Designing a nanobody against an Agatevirus integrase

The target is an Agatevirus integrase, or possibly one domain of it: MKASKREASFRKDGSSYFMRLKQTGNTLPQPARITIWKWYWEHVGGVQGWETTRTYNRTFEDWAYAHAVFDEILRRADKVTTQA

The starting binder is a 125-residue nanobody: QVQLVETGGGLVQAGGSLRLSCAASGRTSDINAMAWFRQAPGTEREFVALIAVLDLAEYADSVKGRFVISRDNDKNMAYLQMNSLKSEDTAIYYCGATSDPDVNLALYARGYDYWGQGTQVTVSS

Structure prediction before any mutation:
């Protein structure tokens, strides 16, 4: 059986990212989606805080292939900070 | 607004190589993906390759293993290295750019906000 979701946080080129792989259907080979959000520091008018923006979204027809892409993205990262 | 200019097209013998470049200027900070499409006479623009965040690339089946897309974000450049060229690769090659993070839409010409004027690639047998 395969996990229905994977998540990771990582850094690349001075930026922080959050990535989610999620199953989107039940019929084999199961479809999936990878989404990546980029964190940025917002400082406007004395108000500051961390915000996110979506920077990547892709669907896959094959769950096993989507996992391989997820692994490759983490391999390219400068530092993986969390995985679940 | 973003302006795109393609260079590097030309005439090449079958089996040869060519490298296309796409220079982006203007408000380039919002670009999420850049791509190459091509168009032969009497056809619609055909997806060739795209490059997205983290240098994540996608290729049309007809060019996998022969073409390599890359980019230099510091120079706002995208490149297409074309190897083992065939006569079927003859076309006008267009560079496209989009701010949309949805790579599924980026596989189609309608997913792109900006286009260059194109560069001709001709492969002689």
């Amino acid at each position: 059986m395969k996990a229905s979701k994977r998540e990771a946080s990582f850094r690349k080129d001075g930026s922080s990212y959050f990535m989610r792989l999620k199953q989107t259907g039940n019929t084999l080979p199961q479809p999936a989606r990878i989404t990546i959000w980029k964190w940025y520091w917002e400082h406007v008018g004395g108000v500051q805080g961390w915000e996110t923006t979506r920077t990547y979204n892709r669907t896959f027809e094959d769950w096993a292939y989507a996992h391989a892409v997820f692994d490759e993205i983490l391999r390219r990262a400068d530092k993986v900070t969390t995985q679940a | 607004q973003v302006q795109l200019v393609e260079t590097g097209g030309g005439l090449v013998q079958a089996g040869g190589s060519l490298r296309l470049s796409c220079a982006a200027s203007g408000r380039t900070s919002d670009i999420n993906a850049m791509a190459w499409f091509r168009q032969a006479p009497g056809t619609e623009r055909e997806f060739v390759a795209l490059i997205a965040v983290l240098d994540l690339a996608e290729y049309a089946d007809s060019v996998k293993g022969r073409f390599v897309i890359s980019r230099d974000n510091d120079k706002n450049m995208a490149y297409l290295q074309m190897n083992s060229l065939k006569s079927e690769d003859t076309a006008i090659y267009y560079c496209g750019a989009t701010s949309d993070p949805d790579v599924n839409l980026a596989l189609y010409a309608r997913g792109y906000d900006y286009w260059g004027q194109g560069t001709q690639v001709t492969v002689s047998s």

The site centres on the target strand from R54 to T59, with neighbouring strands and a helix bearing I73 and R76. The binder's CDR3 loop pairs with that strand, while CDR2 meets a largely hydrophobic patch. Numbering is sequential along each chain, with no antibody scheme applied.

All structures and binding effects here are model predictions, and experiments might show otherwise. Each round mutates the template, meaning the best binder so far.

1. Q: Binder D102 only grazes target N57. What does D102R do? A: Computed binding goes down, and no reliable pose emerges. A positive charge may be unwelcome near target R54.

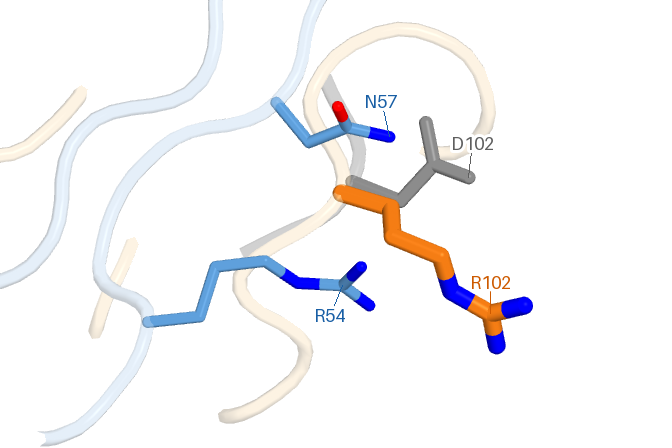
D102R is overlaid on the template pose, with the old side chain gray, the new one orange, and target R54 and N57 blue. Each close-up shows one of several predicted models, with close polar atoms joined by dashes; only those that persist from model to model count as bonds in the text.

2. Q: Binder V103 rests against target Y56 and R58, and N104 hydrogen-bonds to target T59. What follows from V103Y with N104Y? A: The pair is predicted to destabilize the complex. The binder's placement is uncertain, but two large rings may crowd the strand.

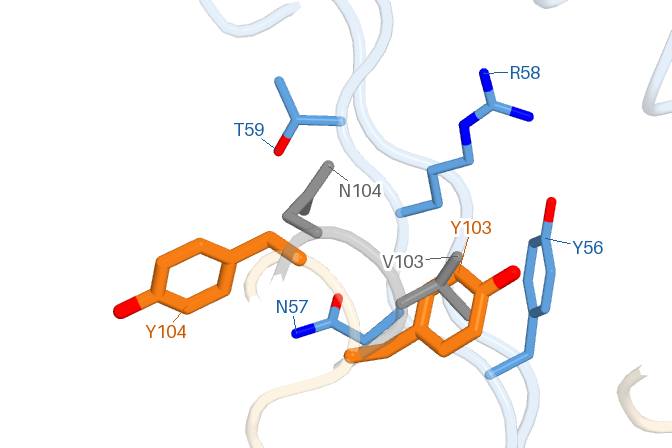
V103Y and N104Y appear beside target Y56 through T59.

3. Q: Binder L56 contacts target Y56 and I73, while D102 brushes target N57. How do L56Q and D102S fare? A: They lower computed binding. No dependable pose results, though polar glutamine plausibly suits this hydrophobic patch less than leucine.

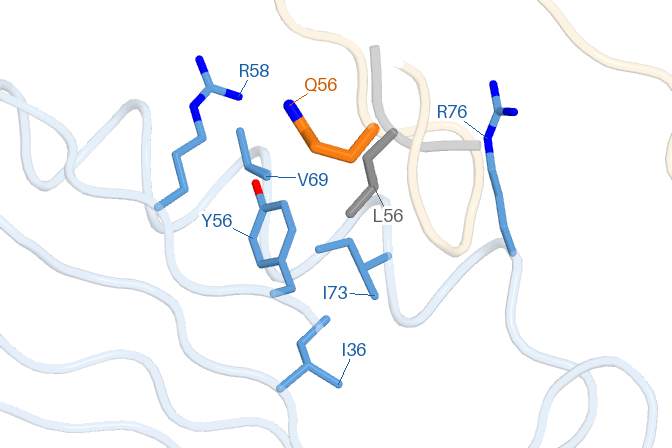
L56Q is shown with target Y56 and I73.

4. Q: Binder P101 lies against target R54 and T55, its backbone bonded to that of target N57. What about P101F? A: Computed binding falls. The new contacts are unresolved; phenylalanine may be too bulky here.

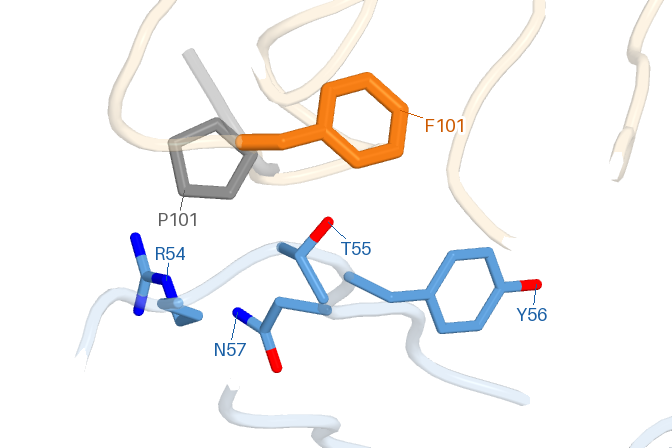
P101F appears with target R54 through N57.

5. Q: Binder L54 touches target F10, K12 and Y17, and D102 skims target N57. What happens with L54R and D102S? A: The prediction is a less stable complex. With no trustworthy pose, repulsion between the arginine and target K12 is only a possibility.

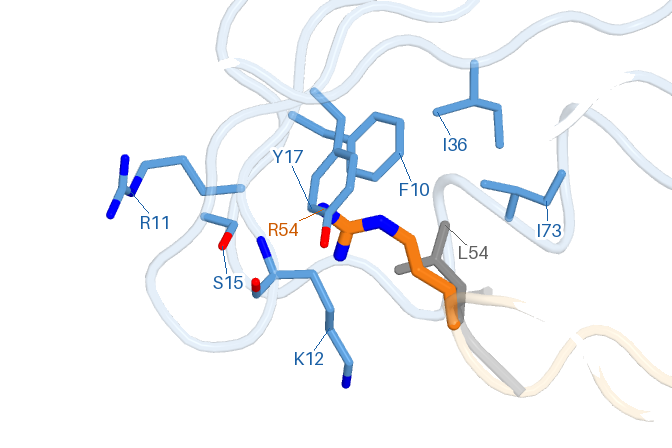
L54R is overlaid on the template pose near target F10, K12 and Y17.

6. Q: Binder L56 and V103 both lean on target Y56. What comes of L56S with V103I? A: Computed binding drops, and the binder cannot be placed reliably. Serine probably gives up hydrophobic contact, though the larger isoleucine could also contribute.

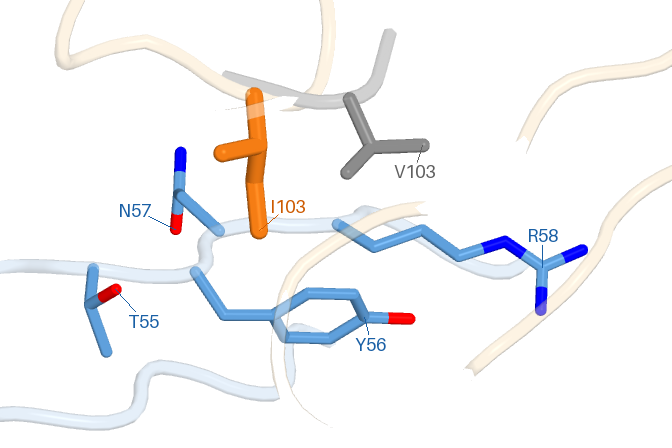
V103I is superimposed on the template pose beside target Y56 and R58.

7. Q: Binder E58 forms a salt bridge with target R58, which binder V103 also touches. What do E58D and V103D do? A: Together they are predicted to destabilize the complex. The geometry is unclear, but aspartate may be too short at the first position or too polar at the second.

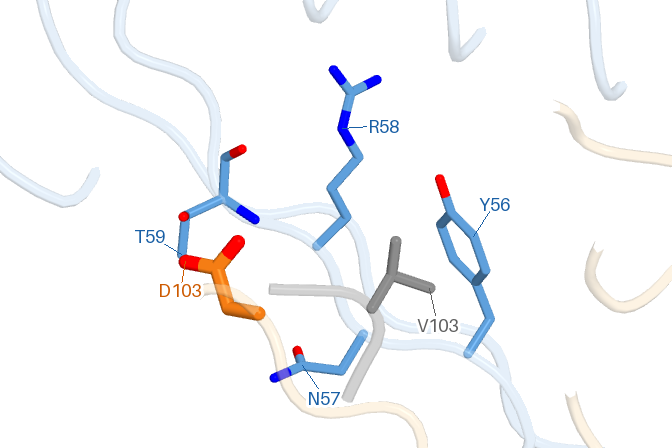
V103D is laid onto the template pose near target Y56 and R58.

8. Q: Binder L56 sits against target Y56 and I73, and D102 hardly reaches target N57. How does L56N with D102E compare? A: Computed binding goes down, leaving no clear pose. Since D102E keeps its charge, losing leucine seems the likelier cause.

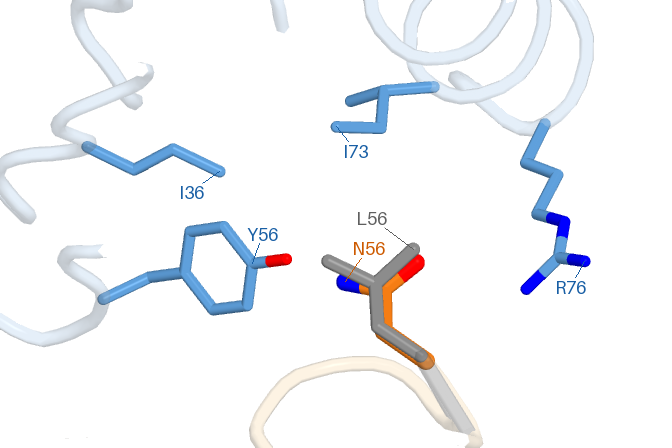
L56N is overlaid on the template pose near target Y56 and I73.

9. Q: Binder V53 contacts target T55 and Y56, and N104 contacts target R58 and T59. What about V53I with N104D? A: Computed binding goes up, and this becomes the template. Binder I53 also reaches target I36, and D104 keeps the hydrogen bonds to target T59, although binder L54 loses target Y17. Added packing, a negative charge beside target R58, or both may explain the gain.

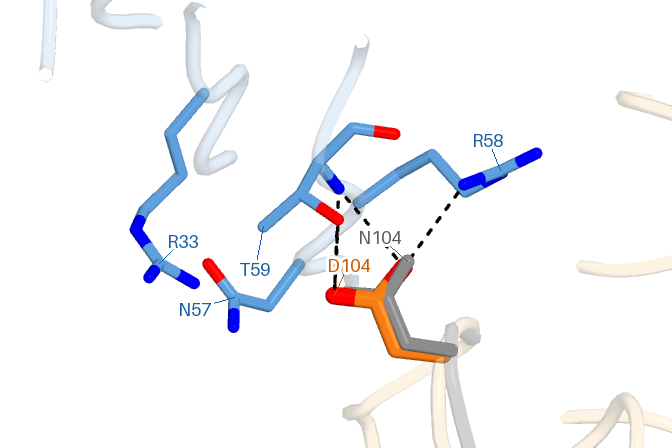
N104D is shown with target R33, R58 and T59.

10. Q: Binder L54 now rests on target F10 and K12, while D102 grazes target N57. What follows from L54H and D102T? A: Computed binding falls sharply. No reliable pose is found; histidine may replace leucine's hydrophobic surface poorly, but neither mutation is tested alone.

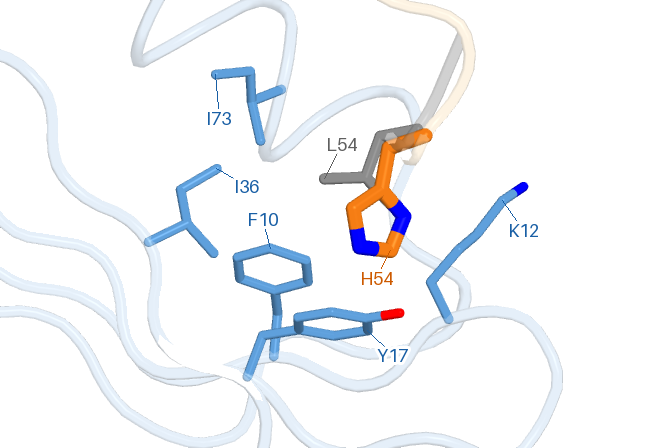
L54H is superimposed on the template pose beside target F10 and K12.

11. Q: Binder P101 and V103 both make backbone hydrogen bonds with target N57. How do P101T and V103G fare? A: They are predicted to destabilize the complex. Their contacts are uncertain, but glycine removes a packing side chain, and both mutations could loosen the loop.

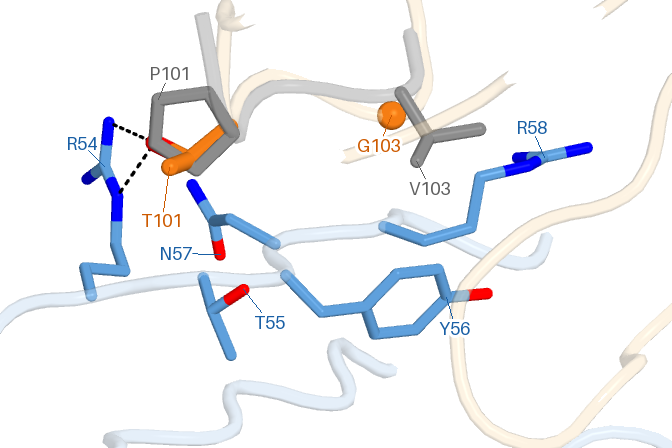
P101T and V103G appear along target R54 through R58.

12. Q: Binder N32 has only slight contact with target T55, and P101 meets target R54 and T55. What do N32L and P101D do? A: Computed binding is essentially unchanged, so the template stays. Binder L32 remains marginal, while D101 adds a salt bridge to target R54. The contacts do not explain why this brings no gain.

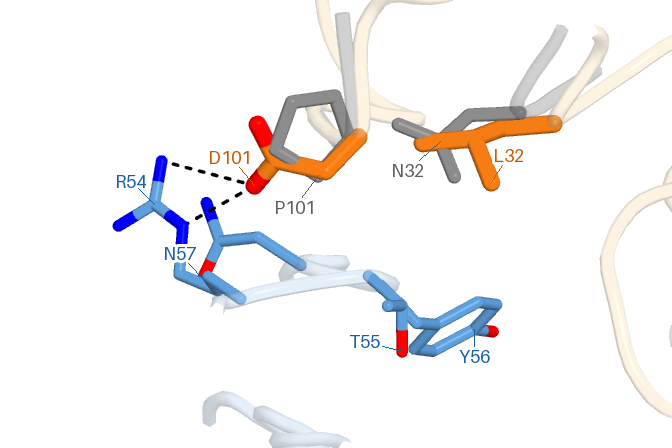
P101D and N32L are shown with target R54 and T55.

13. Q: Binder E58 pairs with the charge of target R58, and P101 lies against target R54 and T55. What happens with E58Q and P101S? A: The pair is predicted to stabilize the complex, and both carry forward. Binder Q58 hydrogen-bonds to target R58, and S101 to target R54, with the backbone pairing intact. Neutral polar groups seem to suit these arginines, though the credit cannot be divided.

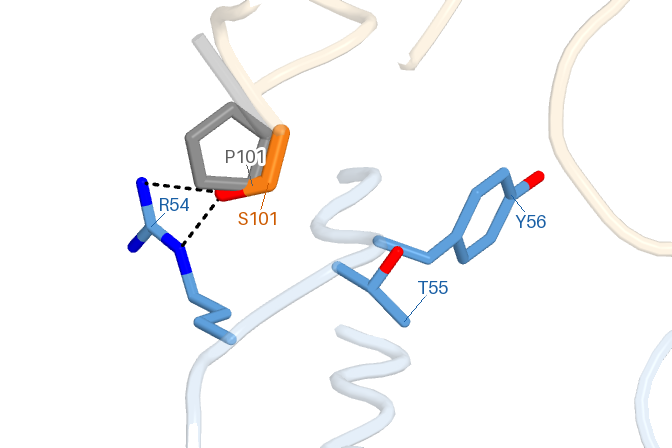
P101S appears beside target R54, T55 and Y56.

14. Q: Binder Q58 and S101 hydrogen-bond to target R58 and R54, respectively. What comes of Q58F with S101Y? A: Computed binding goes down steeply. Binder F58 lacks the hydrogen bond, and V103 loses contact with target R58. Binder Y101 keeps its bonds and spreads onto target Y56 and N57, and binder D102 also engages that asparagine. These additions apparently cannot offset the bulky rings or the lost contacts.

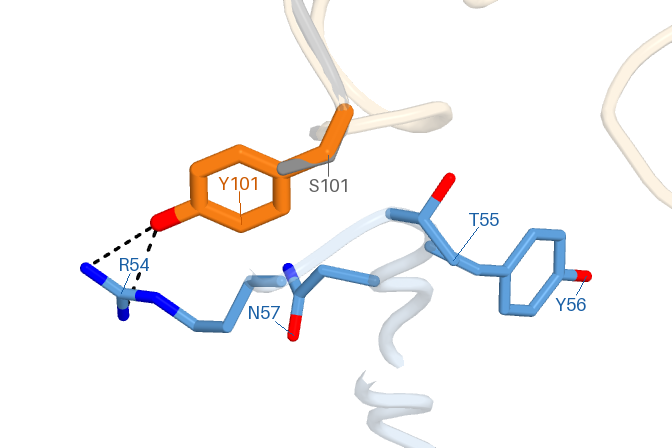
S101Y is shown with target R54 through N57.

15. Q: Binder I53 touches target I36, T55 and Y56. What does I53F do? A: Computed binding rises, and the mutation joins the template. The ring keeps those contacts and adds target Y17, probably filling the hydrophobic patch better. Elsewhere, binder D100 gains a salt bridge to target R54, and binder N32 shifts its hydrogen bond to the backbone of target T55.

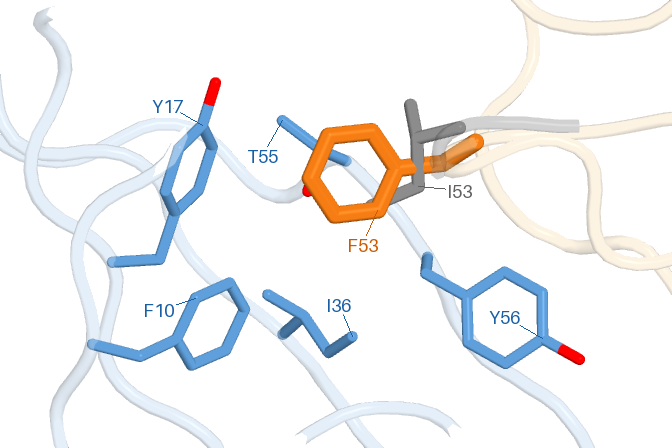
I53F appears among target Y17, I36, T55 and Y56.

16. Q: Binder D55 bonds through its backbone to target R76, and S101 hydrogen-bonds to target R54. How do D55G and S101D fare? A: They are predicted to destabilize the complex greatly, and no dependable pose remains. Aspartate at 101 is tolerated in round 12, so glycine loosening CDR2 is a suspect, though losing serine's bonds may also matter.

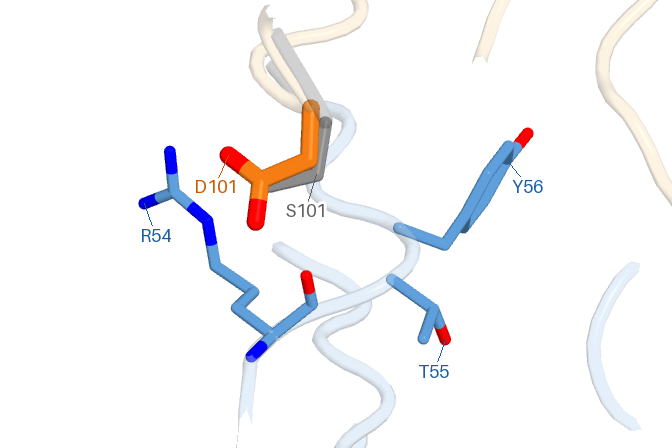
S101D is overlaid on the template pose near target R54 and T55.

The best design comes from round 15 and differs from the start by V53F, E58Q, P101S and N104D. Its computed binding is far better than the starting binder's, and its interface is predicted with moderate confidence.

Its sequence is: QVQLVETGGGLVQAGGSLRLSCAASGRTSDINAMAWFRQAPGTEREFVALIAFLDLAQYADSVKGRFVISRDNDKNMAYLQMNSLKSEDTAIYYCGATSDSDVDLALYARGYDYWGQGTQVTVSS

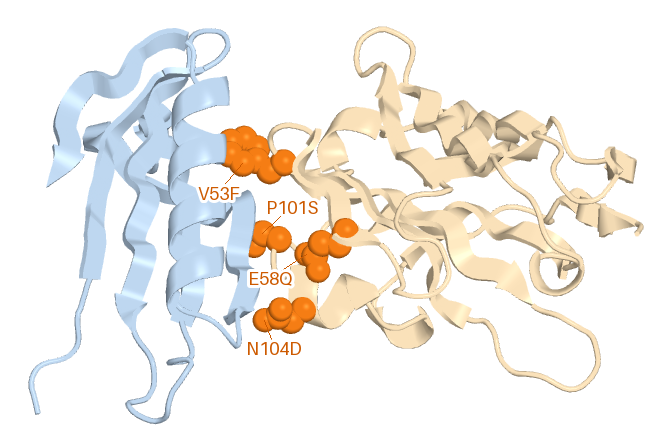
The final complex shows the target in pale blue, the binder in pale orange, and side chains changed from the start as orange spheres.

Against this target, the predictions favor a hydrophobic CDR2: binder F53 against target Y17, I36 and Y56, binder L54 against target F10 and K12, and binder L56 against target Y56 and I73. In CDR3, they favor compact residues at 101 and 103, serine and valine, whose backbones pair with target N57. Polar partners complete the interface, with binder D100 and S101 at target R54, binder Q58 at target R58, and binder D104 at target T59.

The predictions argue against aromatic rings at binder position 101 and arginine at 102. With less certainty, because these mutations come in pairs, they also disfavor polar replacements for the leucines at 54 and 56, glycine at 55, rings at 58 or 104, and replacing V103.